Side-chain changes in a minibinder against a DUF86 domain-containing protein

The target, a DUF86 domain-containing protein from the Patescibacteria group, has the sequence: MTAAKYTLATHLNHLRQFTKKQKEYQKKVSQKTFLTDEMAQDALLKSLERVLESVITISNMIIAEEDFKKPETKQNAFEILASEKVITKILSKKLEGVAGFRNILIHDYIDLNLKLAYRNAVKSMPVFDEFSKQIARHIKKS

The starting design, a minibinder of 64 residues, has the sequence: MKELEYLDEVFEIILKELRKEYGDTMSEKQIKQKGHQLQFLLFIDDGSVEPKNAKELLKKYLKE

This is the structural model for those sequences.
Amino acid sequence: MTAAKYTLATHLNHLRQFTKKQKEYQKKVSQKTFLTDEMAQDALLKSLERVLESVITISNMIIAEEDFKKPETKQNAFEILASEKVITKILSKKLEGVAGFRNILIHDYIDLNLKLAYRNAVKSMPVFDEFSKQIARHIKKS
Amino acid sequence: MKELEYLDEVFEIILKELRKEYGDTMSEKQIKQKGHQLQFLLFIDDGSVEPKNAKELLKKYLKE
């Protein structure tokens, strides 16, 4: 296993751990509790932030390691991965809001729509599981 | 190629609908933040979202 491949596999393992932790929090924290309990909000949203950041980091690592060239128009990391067939086009479309949402969690947390944030967290877990699966497949091929 | 403009087109449709629904009660910053949250949610639920279906798909997330 090359050093780049080993590093990517380590990041994938961290993503899986963060996703597992987020799912555990979602089992303990109902939407009602999330909307009213600031400690629960902080725990669930920080955990989600780690998942989102890990997804973006892995994507950028692959783009840099494979030396994928960006087109002249602005293209997000997930579109680049899909065009290079690292992930499916369907998956890349599901991920397109990730960077924008992650930036809200980091910079504008107090203005966040909490009902939507809870829905984002719950609905996104299968998407991140599929991302992990497709990245594992990429590591195996390369 | 239209890949990035396609994404931006859906986002602009979301913002247009949010301004119609919440323009009297939300700042432009708040509308854009809600827009990012809704775009993420729409794309998570349906990987086939595109400009021609975005308004219809958005209806289930808009305030009644």
């Amino acid at each position: 296993m090359t050093a780049a491949k080993y590093t990517l596999a380590t990041h994938l393992n961290h993503l899986r751990q963060f996703t597992k932790k987020q799912k555990e929090y979602q089992k303990k924290v109902s939407q009602k509790t999330f909307l009213t309990d600031e400690m629960a909000q902080d725990a669930l949203l920080k955990s989600l932030e780690r998942v989102l950041e890990s997804v973006i980091t892995i994507s950028n690592m692959i783009i840099a390691e494979e030396d994928f060239k960006k087109p002249e128009t602005k293209q997000n990391a997930f579109e680049i991965l899909a065009s290079e067939k690292v992930i499916t086009k369907i998956l890349s479309k599901k991920l397109e809001g990730v960077a924008g949402f992650r930036n809200i969690l980091i910079h504008d947390y107090i203005d966040l729509n909490l009902k939507l944030a809870y829905r984002n967290a719950v609905k996104s877990m299968p998407v991140f599981d599929e991302f992990s699966k497709q990245i594992a497949r990429h590591i195996k091929k390369s | 190629m239209k890949e990035l403009e396609y994404l931006d087109e859906v986002f602009e449709i979301i913002l247009k609908e949010l301004r119609k629904e919440y323009g009297d009660t939300m700042s432009e910053k708040q509308i854009k933040q809600k827009g990012h949250q809704l775009q993420f949610l729409l794309f998570i639920d349906d990987g086939s979202v595109e400009p021609k279906n975005a308004k219809e798909l958005l209806k289930k997330y808009l305030k009644e």

The site is mostly helical. One stretch of the target runs from Lys93 to Asp108, a loop carries Asp111, Leu112 and Asn113, and another stretch runs from Leu116 to Phe128. The binder meets this surface chiefly with its second helix. All structures and binding effects described here come from computation, and none has been measured. The starting design is the first running best, and each variant is built on the running best of the moment.

1. Phe40Tyr adds a hydroxyl to a ring on the binder's second helix that rests against Gly97, Val98, Phe101, Asn120 and Ser124 of the target. The predicted effect on binding, judged against the running best, is a reduction. The variant finds no reliable placement on the target, so its contacts cannot be read. The pocket may be too snug or too nonpolar for a hydroxyl.

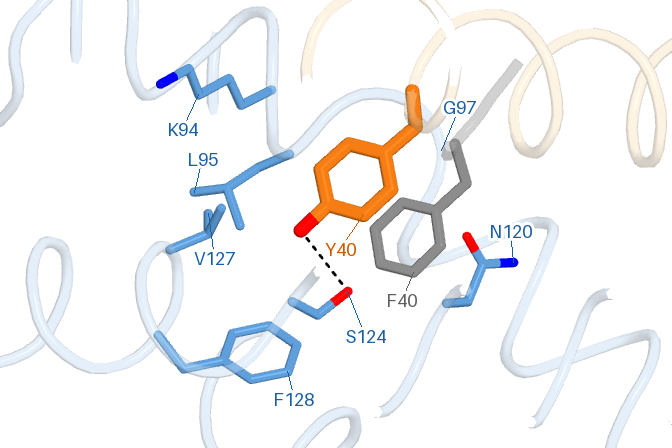
Phe40Tyr beside target residues including Gly97, Asn120, Ser124 and Phe128, with the old side chain in gray, the new one in orange and the target's residues in blue. Dashes in these pictures mark polar contacts in a single prediction; the text counts only contacts that most of the models share.

2. Leu7Met/Gln37Arg alters a binder loop residue that touches the target's Glu96, together with a second-helix glutamine. That glutamine lies against the target's Phe101, Leu112, Asn113 and Leu116, and hydrogen-bonds through its side chain to the Asn113 backbone and through its own backbone to Asn120. The binder with both changes should bind far less avidly than the running best. No dependable bound structure emerges. A long, charged arginine seems ill-suited to the glutamine's niche, but the two changes cannot be separated here.

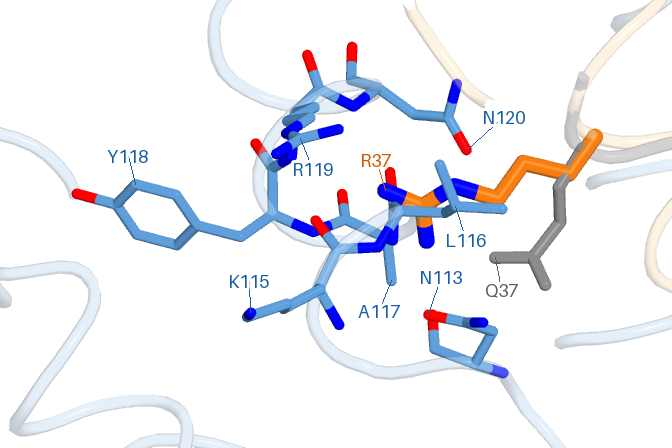
Gln37Arg, with the variant laid onto the earlier design's pose, near target Asn113, Leu116, Arg119 and Asn120.

3. Gln37Ile puts a branched hydrocarbon in the same niche between the target's Phe101 and its loop. In terms of predicted binding, this makes the binder inferior to the running best. Its position on the target is again uncertain. Isoleucine cannot make the side-chain hydrogen bond to Asn113, which may matter despite the nonpolar neighbours.

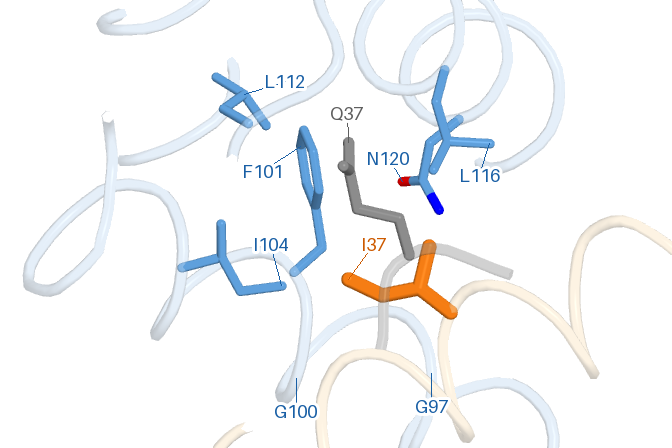
Gln37Ile among target Phe101, Ile104, Leu112, Leu116 and Asn120.

4. Gln39Tyr replaces a second-helix residue that has no lasting contact with the target. If tested, the variant should come out ahead of the running best. The tyrosine lies against the target's Glu96 and Gly97, while the binder's Gln33 loses its hold on Ile104 and Asp108. Glycine leaves an open patch on a helix, and covering it with a flat ring probably outweighs that loss. The change is carried forward.

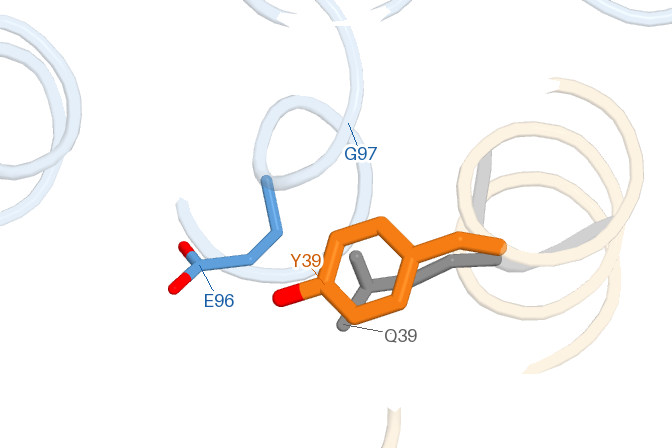
Gln39Tyr beside target Glu96 and Gly97.

5. Gln33Asp places an acid on the second helix, where the glutamine now only grazes the target's Ile104, Asp108, Asp111 and Leu112. No effect on affinity is expected. The aspartate touches Ile104 but also sits near the like charge of Asp111, so a little packing may be offset by repulsion. Gln33 stays.

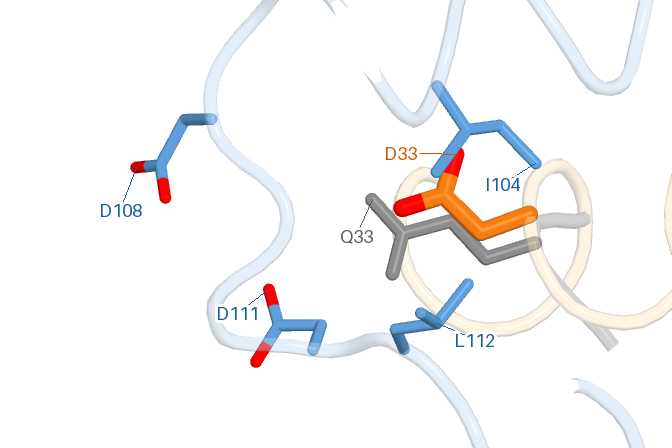
Gln33Asp near target Ile104, Asp108, Asp111 and Leu112.

6. Gln37Met substitutes a flexible, nonpolar side chain of similar length for the glutamine bonded to the target's Asn113 backbone. There is reason to expect weaker binding. Methionine fits against the target's Phe101, Ile104, Leu112, Leu116 and Ala117 and keeps the backbone bond to Asn120, but the bond to Asn113 disappears, as does one from the binder's Val49 backbone to the target's Lys93. Taken with arginine and isoleucine, this suggests that the niche needs a neutral hydrogen-bonding group of the right reach.

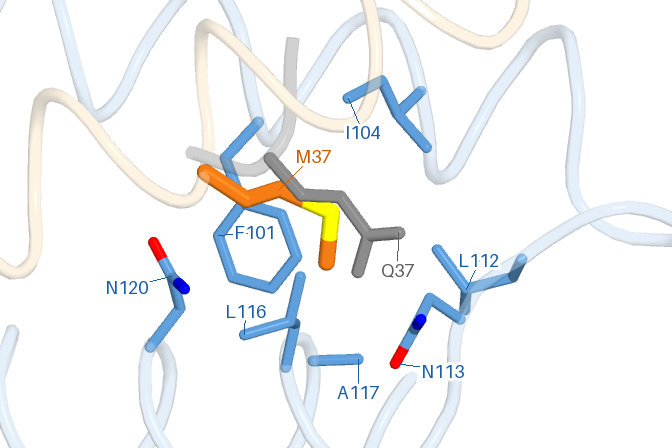
Gln37Met among target Phe101, Ile104, Leu112, Asn113, Leu116 and Ala117.

7. Phe43Lys removes a second-helix ring that leans on the target's Lys93 and Glu96 in the running best. The computed effect on binding is an improvement. The lysine lies along the target's Lys94 and Glu96 and forms a salt bridge with the latter. Elsewhere, the binder's Gln33 regains the target's Ile104, and its Val49 loses the backbone bond to Lys93. Lysine probably suits this charged edge because it offers both a hydrocarbon stem and a complementary charge. It is carried forward alongside Tyr39.

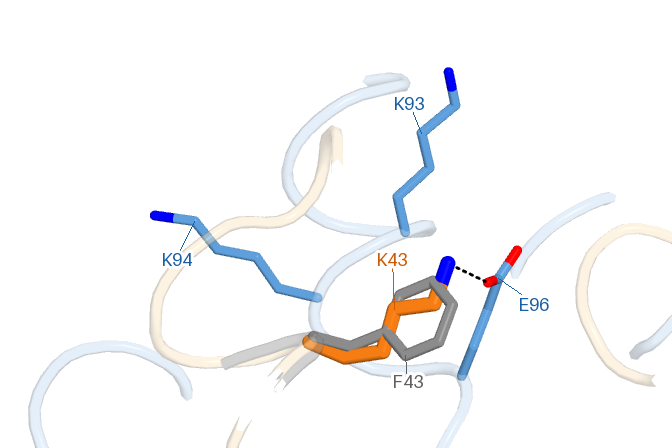
Phe43Lys beside target Lys93, Lys94 and Glu96.

8. Lys34Tyr changes a second-helix lysine that touches the target's Leu116. The binder with this change should bind about as avidly as the running best. The ring keeps Leu116 and also reaches Asn113, but the extra contact apparently adds little. Lys34 stays.

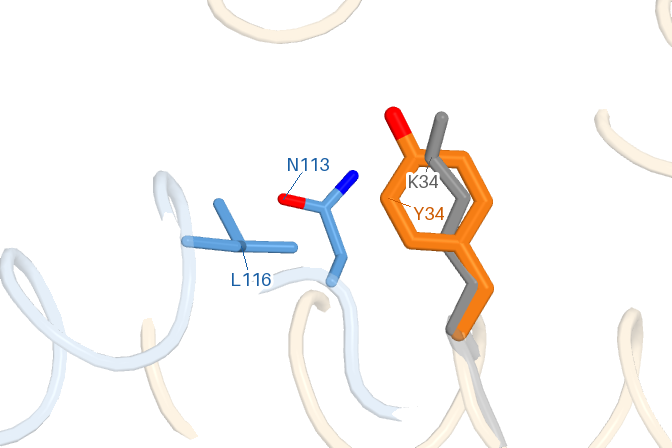
Lys34Tyr beside target Asn113 and Leu116.

9. Tyr61Phe takes the hydroxyl off a ring on the binder's third helix that rests on the target's Arg119. In terms of predicted binding, the variant is on par with the running best. Phenylalanine keeps that contact, although the binder's Gln33 loses a hydrogen bond to the target's Asp108 backbone. The hydroxyl seems dispensable, but the change is not adopted.

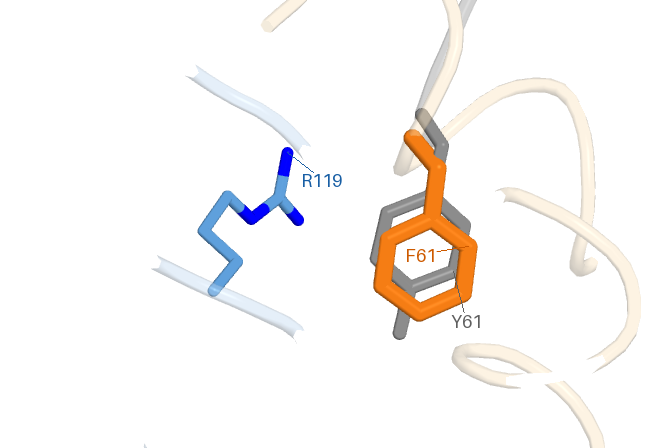
Tyr61Phe beside target Arg119.

10. Glu5Phe puts an aromatic ring in the binder's N-terminal loop, in place of an acid with no persistent target contact. If tested, it should come out level with the running best. The ring reaches the target's Ala99, though a small contact made from a possibly mobile loop may be worth little. Glu5 stays.

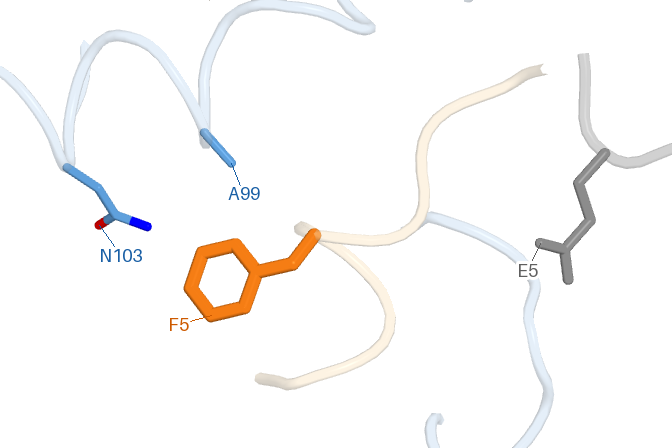
Glu5Phe near target Ala99 and Asn103, with the old binder laid onto the new pose.

11. Tyr61Arg exchanges the ring resting on the target's Arg119 for a positive side chain. The expected effect on affinity is negligible. The new residue hydrogen-bonds to Arg119 through its backbone while bringing like charges close together. These effects may cancel, or the position may simply contribute little, as phenylalanine's neutral result also allows. Tyr61 stays.

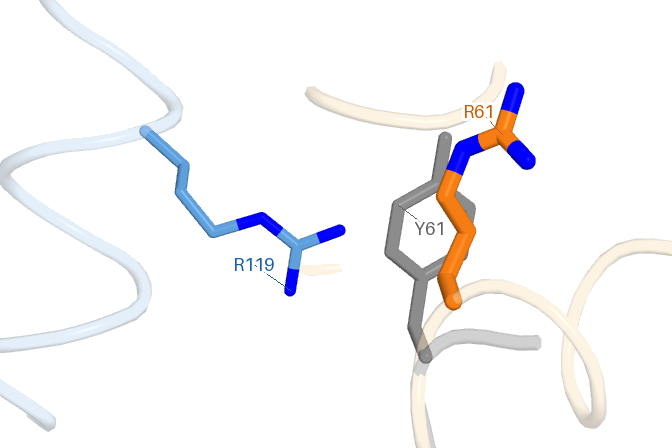
Tyr61Arg beside target Arg119.

12. Phe40Tyr is now made in the binder carrying Tyr39 and Lys43, where the ring still sits among the target's Gly97, Val98, Phe101, Asn120 and Ser124. There is reason to expect that it weakens binding. This time the complex can be read: tyrosine keeps those neighbours and hydrogen-bonds to Ser124, and the binder's Asp45 comes against the target's Lys123. The new bond presumably does not repay the cost of taking a hydroxyl out of water and fitting it into the pocket.

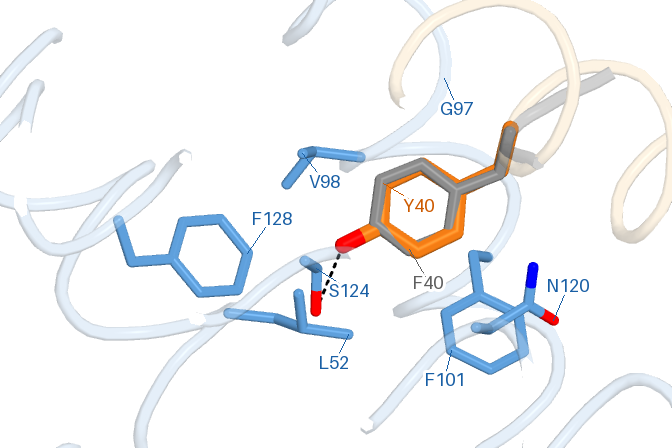
Phe40Tyr among target Leu52, Gly97, Val98, Phe101, Asn120, Ser124 and Phe128.

13. Lys43Ile/Tyr61Phe replaces the lysine that touches the target's Lys94 and pairs with Glu96, and also alters the ring on Arg119. The predicted effect on binding, judged against the running best, is a large reduction. The binder no longer has a well-defined place on the target. Since Tyr61Phe alone is neutral in this background, suspicion falls on isoleucine, which like the original phenylalanine offers Glu96 no charge. A joint effect cannot be excluded.

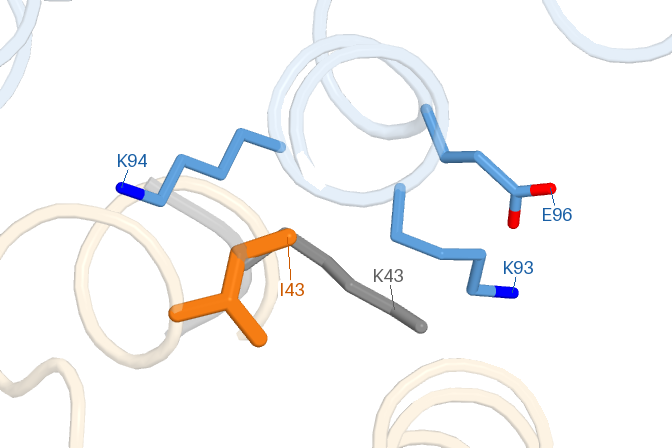
Lys43Ile beside target Lys93, Lys94 and Glu96.

14. Tyr6Met/Phe40Tyr combines a change at a binder loop residue that makes no regular target contact with the added hydroxyl in the pocket by the target's Val98 and Phe101. This binder should bind less avidly than the running best. Met6 also stays clear of the target. Tyr40 remains in the pocket but lacks the bond to Ser124, and the binder's His36 leaves the target's Gly100. The hydroxyl is the likelier cause, given the predicted losses when it is introduced alone.

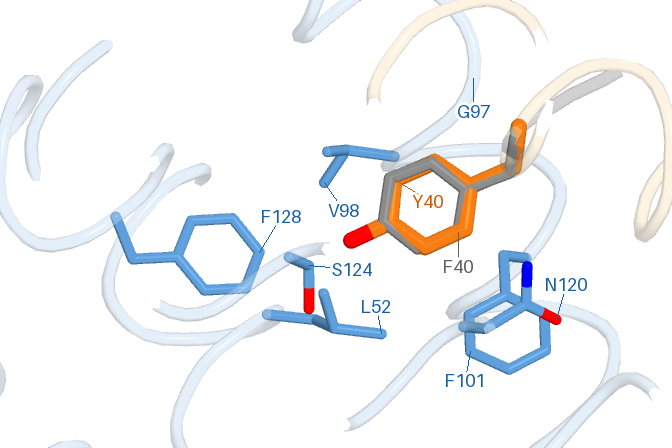
Phe40Tyr among target Gly97, Val98, Phe101, Asn120 and Ser124.

15. Gln33Ile replaces a glutamine that, in the running best, touches the target's Ile104 and hydrogen-bonds to the Asp108 backbone. In terms of predicted binding, it makes the binder superior to the running best. Isoleucine nestles against the target's Ile104, Asp108, Asp111 and Leu112, and the binder's Phe40 now reaches the target's Phe128. Covering Ile104 and Leu112 with an uncharged, nonpolar group appears more valuable than the lost bond, and avoids the repulsion that aspartate meets. Ile33 is carried forward.

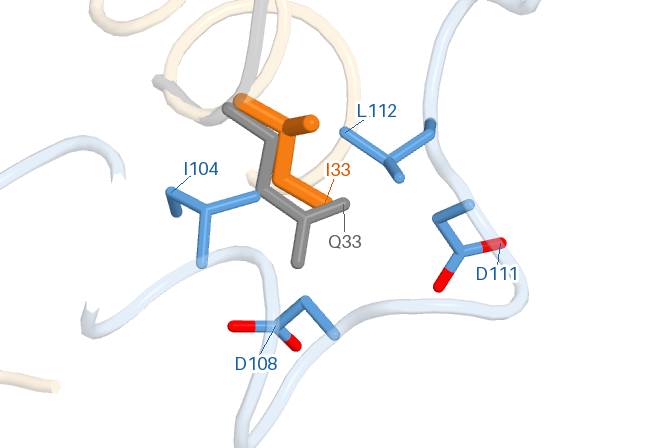
Gln33Ile among target Ile104, Asp108, Asp111 and Leu112.

16. Leu7Met/Leu41Ala alters a loop leucine, by now without a stable target contact, and shortens a second-helix leucine lying on the target's Arg119 and Lys123. If tested, the pair should come out level with the running best. Met7 makes no lasting contact, and Ala41 only brushes Arg119 and Asn120. Meanwhile the binder's Phe40 reaches the target's Leu52, and its Asp45 forms a salt bridge with Arg119. These gains may balance the lost packing. The pair is not adopted.

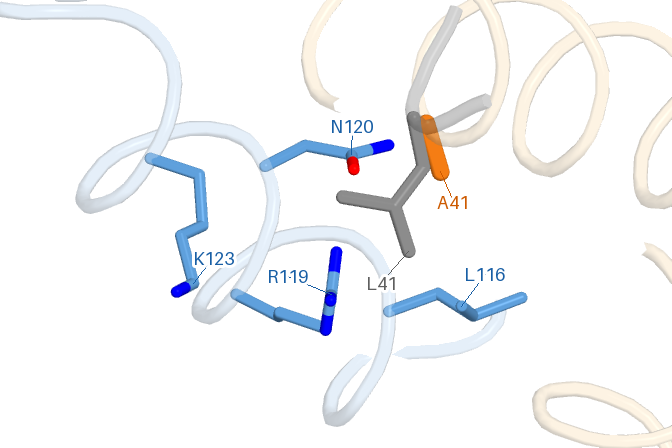
Leu41Ala near target Leu116, Arg119, Asn120 and Lys123.

17. Leu41Ala/Leu42Ile again trims the leucine on the target's Arg119 and Lys123, and changes its helix neighbour, which has no sustained contact with the target. The expected effect on affinity is beneficial. Ala41 again only skims the surface, Ile42 stays off it, and the Phe40–Leu52 contact and Asp45–Arg119 salt bridge reappear, while the binder's Lys34 leaves the target's Leu116. The preceding neutral variant makes the same gains, so they do not explain the difference. Ile42 might help to seat the helix, but neither change is tested alone. Both are carried forward.

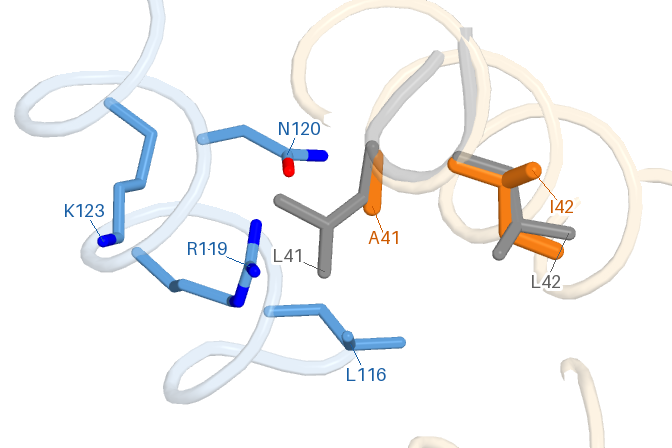
Leu41Ala/Leu42Ile near target Leu116, Arg119, Asn120 and Lys123.

18. Lys59Asn removes a positive charge from a third-helix position that does not consistently touch the target. There is reason to expect that binding becomes neither stronger nor weaker. Asparagine makes no lasting contact either, which fits a position outside the interface. Lys59 stays.

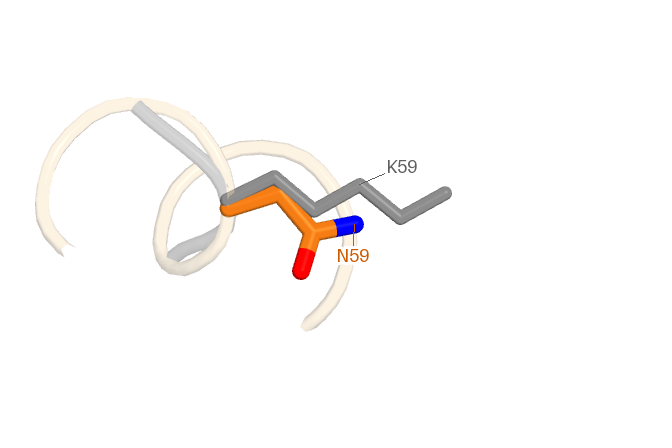
Lys59Asn, with no target residue close enough to be drawn.

The best design overall is variant 17, which carries Gln33Ile/Gln39Tyr/Leu41Ala/Leu42Ile/Phe43Lys. It is predicted to bind far better than the starting design, and its interface is modelled with confidence. Its sequence is: MKELEYLDEVFEIILKELRKEYGDTMSEKQIKIKGHQLYFAIKIDDGSVEPKNAKELLKKYLKE

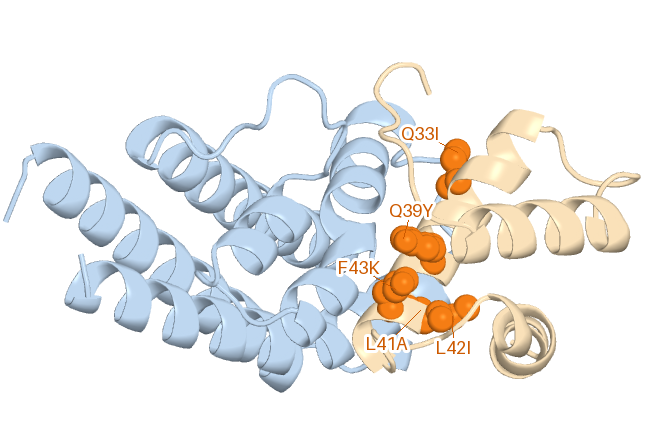
The whole final complex, with the target in pale blue, the binder in pale orange and the side chains that differ from the start as orange spheres.

Against this target, the predictions favor an interface carried by the binder's second helix, with two original residues at its centre. Position 40 calls for phenylalanine, in the pocket lined by the target's Leu52, Gly97, Val98, Phe101, Asn120, Ser124 and Phe128. Position 37 calls for glutamine, whose amide bonds to the target's Asn113 backbone. On one flank, a nonpolar isoleucine at 33 covers the target's Ile104. On the other, tyrosine at 39 lies over the target's Gly97 and, in the final model, hydrogen-bonds to Glu96, while lysine at 43 pairs with that same acid. Alanine at 41 is favored in company with isoleucine at 42.

The binder's Lys29, His36, Leu38, Ile44 and Asp45 also meet the target, at Asp108, Gly100, Leu116, Val127 and Arg119 respectively, but are never varied, so their preferences are unknown. The predictions argue against a hydroxyl at 40, against nonpolar residues at 37 or 43, and probably against arginine at 37. They offer no reward for an acid at 33 or for the changes tried at 5, 34, 59 and 61, so an extra contact is not in itself a sign of a better design.